Substitutions in a nanobody against a DUF86 domain-containing protein

The target is a DUF86 domain-containing protein from Actinomycetota, or possibly one domain of it: MDRKIAKELLHIQGWLERADEIARDGQDTYNRDGLRQEAGDSVMMKIGEAANRFSRLGFVAPERVDWADAVANRNWLIHQYDEIDRELTWTTLVRDLPEWRDALSITFADATAELDET

The starting binder is a nanobody (VHH) of 121 residues: DVQLVESGGGLVQPGGSLRLSCAASGFTISDYKMGWFRQAPGKEREFIGTIYPSDGSTYYAVSEKGRFTISRDNSKNTLYLQMNSLRPEDTAVYYCARLGKMGRSAPLGYWGQGTLVTVSS

The two are predicted to dock like this:
């Protein structure tokens, strides 16, 4: 595994953990807190930026992950900001992102092992 | 080759019910997250709800308050939206979509052309 890819993967792991923190206090809290909403949007956009780089580099995702899906979600958030549906963003935070974290667990372990070889 | 065709729209009285269909071709609907959306005149497209591929669990926007139900018939490769207790505010073009694994990731080609529902007062 390329060390630059490994570092980027660990950034994604951190952003997925942040998504759990953003959603921790429930949907009512998320819906009332613009700062949590913006933080969730930022996490999703950063993941999409990293996914775009992996797609261009030909880094293959595990079967349950699709880099193009994260890129498309980022593009929607950037270009349609005034039209962001907070119900759909909430389901992304509490269902889609945890499933991604689980699907990437072995990939994250490989990235950690690559960087620990120094 | 992905196509989605909505049908079942029409004119309905307030308090009435209507079932929309979304016939899918070029893919198996049970393998993908599917969603329903609507767009009222002069407004942005609004999320209604989703159905997940694995367990068929559903999620609905809070505004629906249990009036709408999403289901699918895998033998017919068809998605449904059952709408009850319809109100004039429900007047919109209704769309189904094949969604990606993250958020609103479907390209425009993975949306149907829509079916119009008019609820007259």
């Amino acid at each position: 595994m390329d060390r630059k890819i490994a570092k980027e993967l660990l950034h994604i792991q951190g952003w997925l953990e942040r998504a759990d923190e953003i959603a921790r206090d429930g949907q009512d809290t998320y819906n009332r807190d613009g700062l949590r909403q913006e933080a969730g949007d930022s996490v999703m956009m950063k993941i999409g930026e990293a996914a775009n780089r992996f797609s261009r580099l030909g880094f293959v995702a595990p079967e349950r992950v699709d880099w193009a899906d994260a890129v498309a979600n980022r593009n929607w958030l950037i270009h349609q900001y005034d039209e962001i549906d907070r119900e759909l963003t909430w389901t992304t935070l509490v269902r889609d992102l945890p499933e991604w974290r689980d699907a990437l667990s072995i990939t994250f372990a490989d990235a950690t092992a690559e960087l620990d070889e120094t | 080759d992905v196509q989605l065709v909505e049908s079942g729209g029409g004119l309905v009285q307030p308090g009435g019910s209507l079932r929309l269909s979304c016939a899918a071709s070029g893919f198996t609907i049970s393998d993908y997250k599917m969603g329903w959306f609507r767009q009222a005149p002069g407004k942005e497209r609004e999320f209604i709800g989703t159905i997940y591929p694995s367990d068929g669990s559903t999620y609905y926007a809070v505004s629906e308050k249990g009036r709408f139900t999403i289901s699918r018939d895998n033998s017919k490769n068809t998605l449904y939206l059952q709408m009850n207790s319809l109100r004039p505010e429900d007047t919109a073009v209704y769309y189904c979509a094949r969604l990606g694994k993250m958020g609103r990731s479907a390209p425009l080609g993975y949306w149907g052309q829509g079916t119009l529902v008019t609820v007259s007062s």

The site is mostly helical, with target D69, A70, N73, W76 and W100 facing the binder's CDR3 loop, target R95 and D96 meeting CDR2 and CDR1, and target D85, E87 and L88 lying against the framework. Numbering is sequential along each chain and follows no antibody scheme. All structures and effects on binding are computed predictions, not measurements. Each round modifies the current lead, the best design so far, and is compared with it.

1. M102->K is predicted to diminish binding. The CDR3 methionine rests against target D69, A70, N73, L97 and W100, and the variant cannot be placed reliably. This partly hydrophobic patch probably suits an uncharged side chain better than lysine.

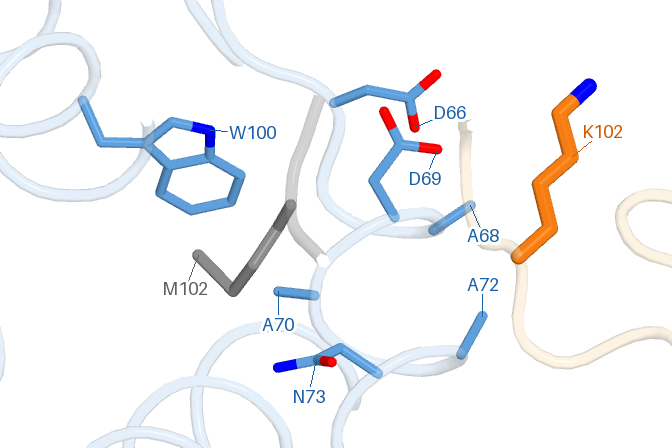
M102->K laid onto the earlier pose, with the old side chain gray, the new one orange and target residues, including D69, A70 and W100, blue. These views use one predicted model apiece and draw its polar contacts as dashes; the text follows the consensus of the predictions, so the two can differ.

2. With K33->H in CDR1, predicted affinity falls. Lysine forms a salt bridge with target D96, which the shorter, mostly neutral histidine is unlikely to reproduce, although the variant's position is uncertain.

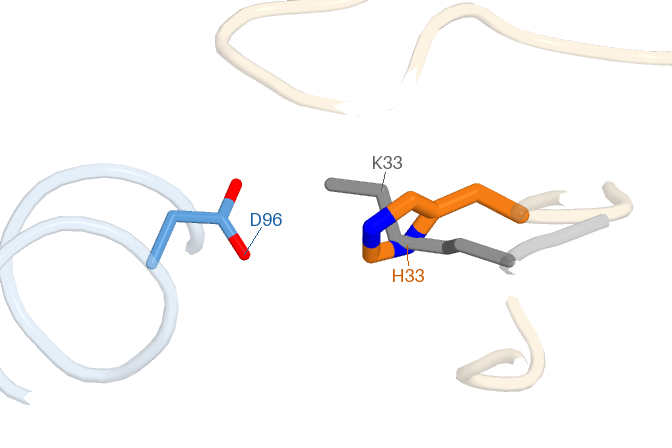
K33->H beside target D96.

3. S105->K leaves predicted affinity essentially unchanged. This CDR3 position trades contact with target D69 for W76. Binder R104 gains a hydrogen bond to target T89, while binder G103 loses one to target D96. The changes may cancel, and the lead stays as it is.

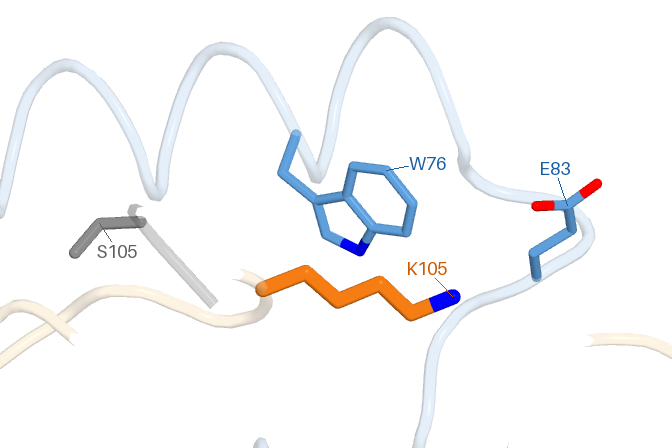
S105->K near target W76 and E83, with the old binder laid onto the new pose.

4. Y52->W/Y59->W/S105->D is predicted to diminish binding. In CDR2, Y52 hydrogen-bonds to target D96, and Y59 to target Q27 and E87. Tryptophans lack their hydroxyls, and the new aspartate could repel target D69. No dependable pose emerges, and no single substitution can be blamed.

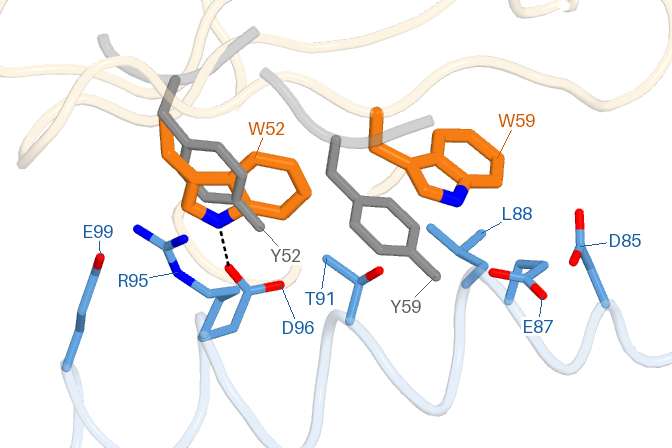
Y59->W and Y52->W among target residues including E87, T91, R95 and D96.

5. S57->G is predicted to boost binding and enters the lead. CDR2 gives up the serine's hydrogen bond to target R95, but binder Y52 now packs against target D96, and binder K101 gains contact with target V65 and a backbone hydrogen bond to W100. Glycine may let the loops settle more favorably.

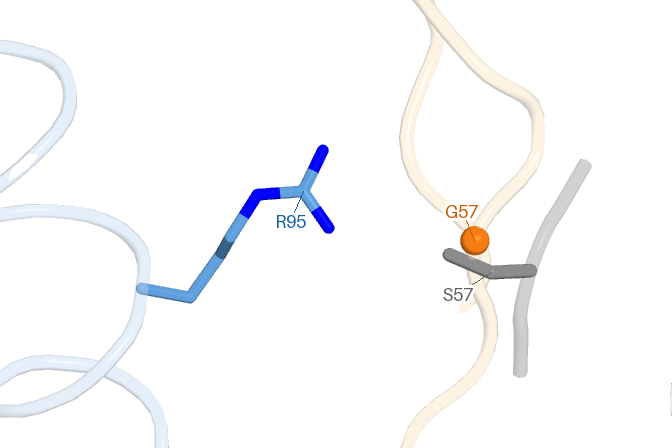
S57->G beside target R95.

6. With G100->P/R104->A/S105->H, predicted affinity rises, and all three CDR3 substitutions are carried forward. Histidine lies against target D69, A72, N73 and W76, where serine meets only D69. Alanine keeps the backbone hydrogen bond to target N73 and contact with L88, exchanging W76 for T89, while binder P107 takes up target W76. Proline at 100, like glycine, only grazes target D69 but may stiffen the loop. Their individual contributions cannot be separated.

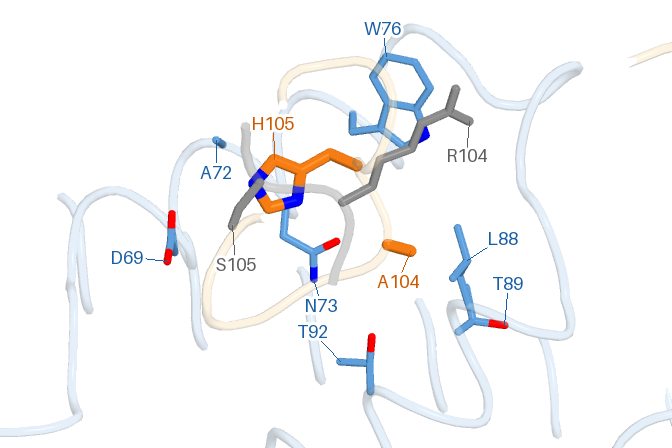
R104->A and S105->H with target residues including D69, N73, W76 and L88.

7. Y52->I/D55->R/G103->R is predicted to diminish binding sharply. In the current lead, binder Y52 and the G103 backbone hydrogen-bond to target D96, and binder D55 pairs with target R95. Arginine at 55 could repel that partner, and at 103 could crowd the interface. The variant has no trustworthy pose to distinguish these causes.

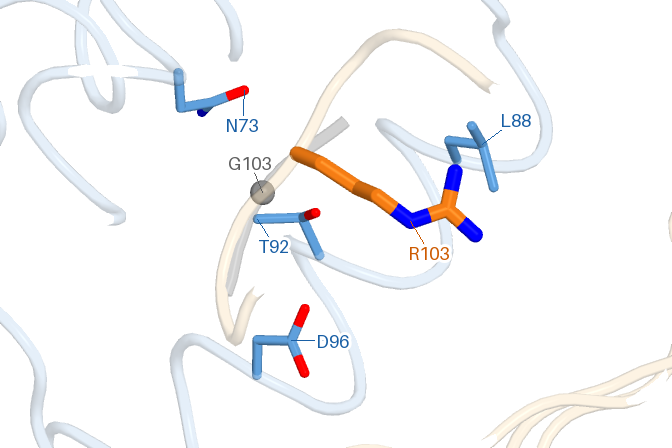
G103->R amid target N73, L88, T92 and D96.

8. For P107->W in CDR3, predicted affinity falls. Both residues touch target W76, but binder M102 loses target L97, binder A104 loses target L88, and binder G103 loses its hydrogen bond to target D96. The bulky ring may shift the loop, at a cost that new A104 contacts do not repay.

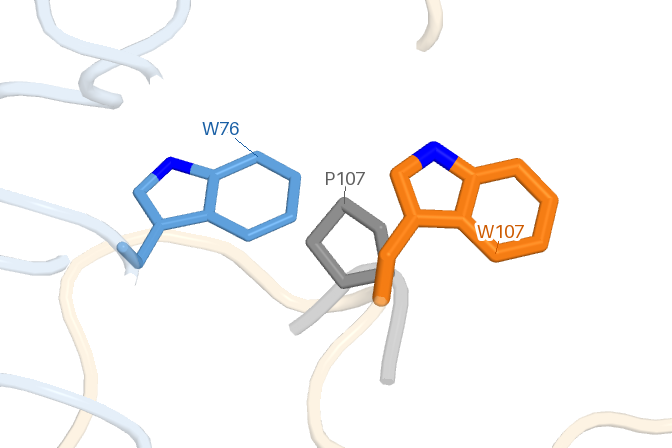
P107->W beside target W76.

9. Y52->S/D55->Y/P107->M brings a steep fall in predicted affinity. Serine loses the hydrogen bond to target D96 and hardly reaches R95, while tyrosine at 55 replaces a salt bridge with no lasting contact. Methionine still meets target W76. A loosened CDR2 is a plausible cause, though the effects are confounded.

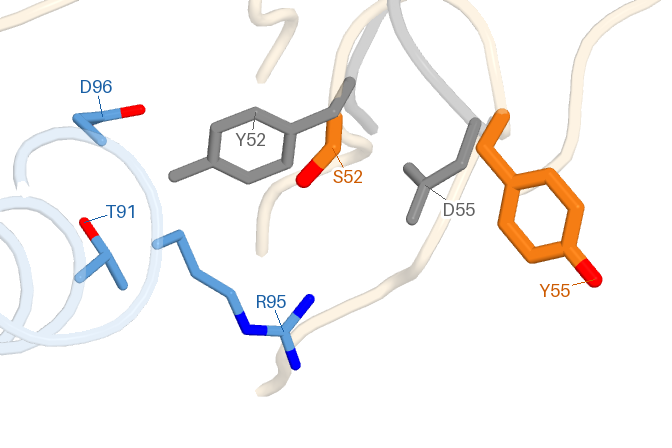
Y52->S and D55->Y near target T91, R95 and D96.

10. P100->R is predicted to diminish binding greatly. Arginine lies against target D69 and A72, whereas proline only brushes D69, so the contacts do not explain the result. Proline may matter instead for the shape of CDR3.

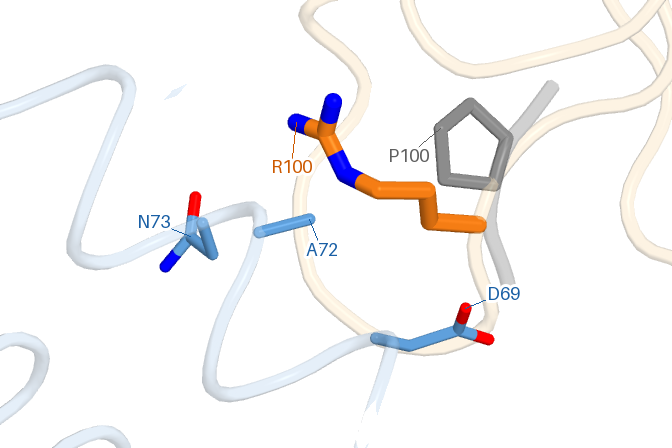
P100->R near target D69, A72 and N73.

11. With Y52->I alone, predicted affinity falls steeply. Tyrosine rests on target R95 and hydrogen-bonds to D96, while isoleucine scarcely reaches either. Binder G103 also loses its bond to target D96. The site appears to need tyrosine's reach and hydroxyl, and this substitution could account for much of round 7.

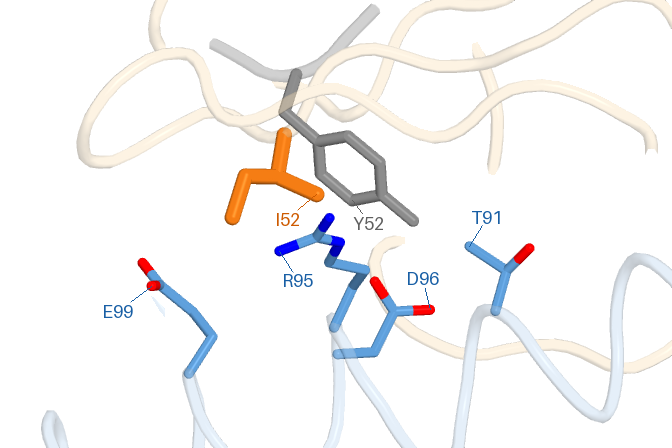
Y52->I with target T91, R95, D96 and E99.

12. Y59->L is predicted to boost binding and joins the lead. By this stage the CDR2 tyrosine simply packs against target W90 and T91, whereas leucine meets T91 and R95. Binder S54 gains a hydrogen bond to target R95, and framework F47 gains contact with target T91 and a backbone hydrogen bond to D85. The smaller hydrophobic residue may let its neighbors approach more closely.

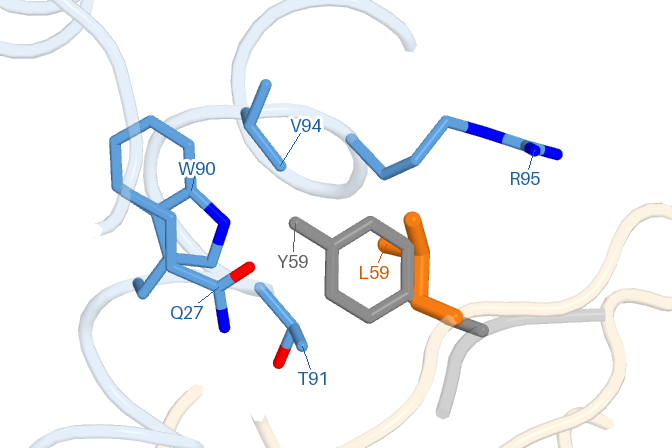
Y59->L among target residues including W90, T91 and R95.

13. For P107->M on its own, predicted affinity falls. Contact with target W76 persists, while binder M102 trades packing against target D69 for N73. As with tryptophan, the cost may lie in losing proline's restraint on the loop.

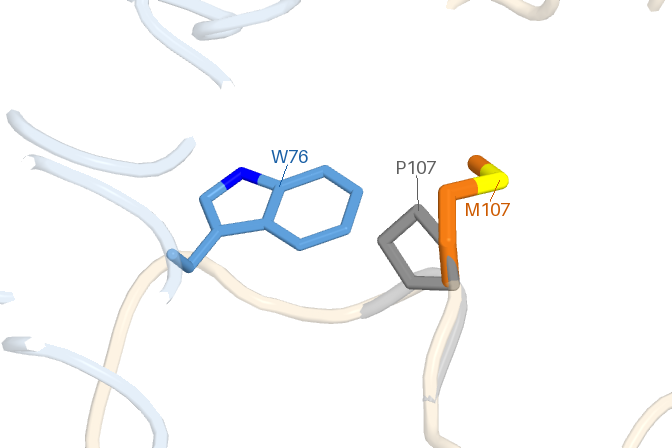
P107->M beside target W76.

14. D55->K is predicted to diminish binding. The CDR2 salt bridge with target R95 disappears, lysine finds no stable partner, and binder S54 loses its hydrogen bond to the same arginine. A negative charge seems the better match here.

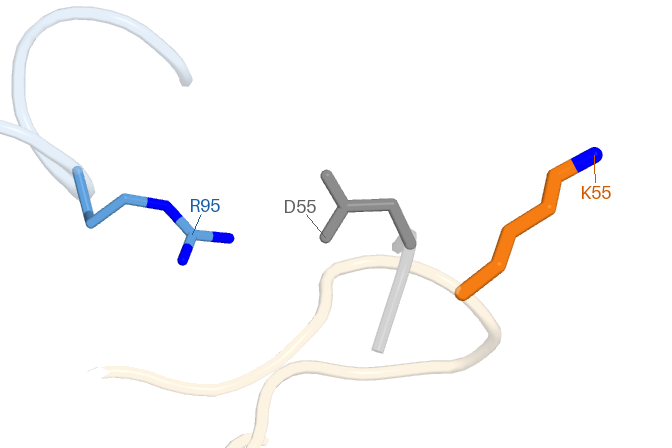
D55->K beside target R95.

15. With K101->D in CDR3, predicted affinity falls. Aspartate keeps the backbone hydrogen bond to target D69 and adds bonds to target D66 and W100, but brings a like charge close to D69. That repulsion, along with lost framework contacts to target D85 and L88, probably outweighs the gains.

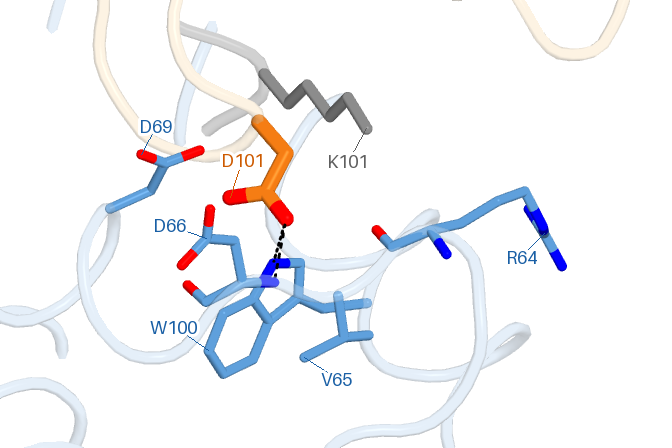
K101->D near target residues including D66, D69 and W100.

16. P107->I is predicted to diminish binding. Isoleucine preserves contact with target W76, yet binder M102 loses its backbone hydrogen bond to target D69, and binder F47 loses its own to target D85. Hydrophobic character alone does not appear to replace proline's geometry.

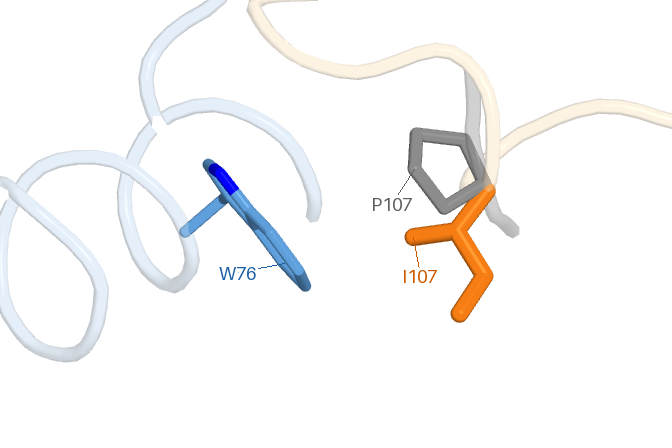
P107->I beside target W76.

The best design overall is the lead from round 12, which carries S57->G/Y59->L/G100->P/R104->A/S105->H and has a far higher predicted affinity than the start: DVQLVESGGGLVQPGGSLRLSCAASGFTISDYKMGWFRQAPGKEREFIGTIYPSDGGTLYAVSEKGRFTISRDNSKNTLYLQMNSLRPEDTAVYYCARLPKMGAHAPLGYWGQGTLVTVSS

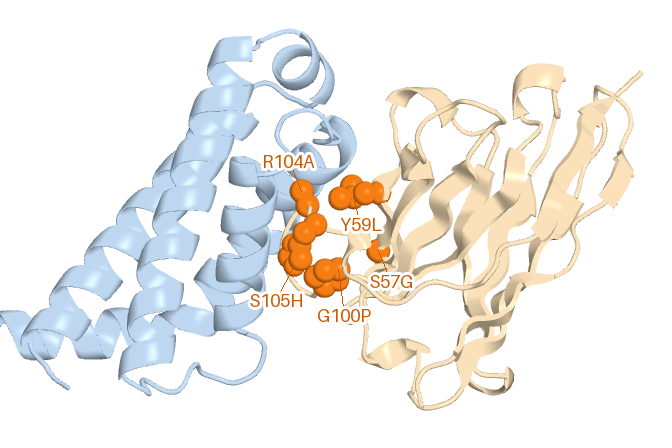
The final complex, with the target pale blue, the binder pale orange and side chains that differ from the start as orange spheres.

The predictions favor a binder that complements target R95 and D96, with an acidic residue at 55, lysine at 33 and tyrosine at 52 spanning both. Nearby, they prefer glycine at 57 and leucine at 59, while framework F37 and F47 cover target L88. In CDR3, they favor hydrophobic M102 against target A70, L97 and W100, and retain G103, whose backbone bonds to target T92 and D96. Binder A104 and H105 are supported as a group with P100, and proline is preferred to every replacement tried at 107.

The predictions argue against placing like charges near target R95 or D69, charging binder position 102, shortening the side chains at 33 or 52, and replacing either CDR3 proline. Added contacts alone are a poor guide, since loop shape and charge matching appear to count for as much.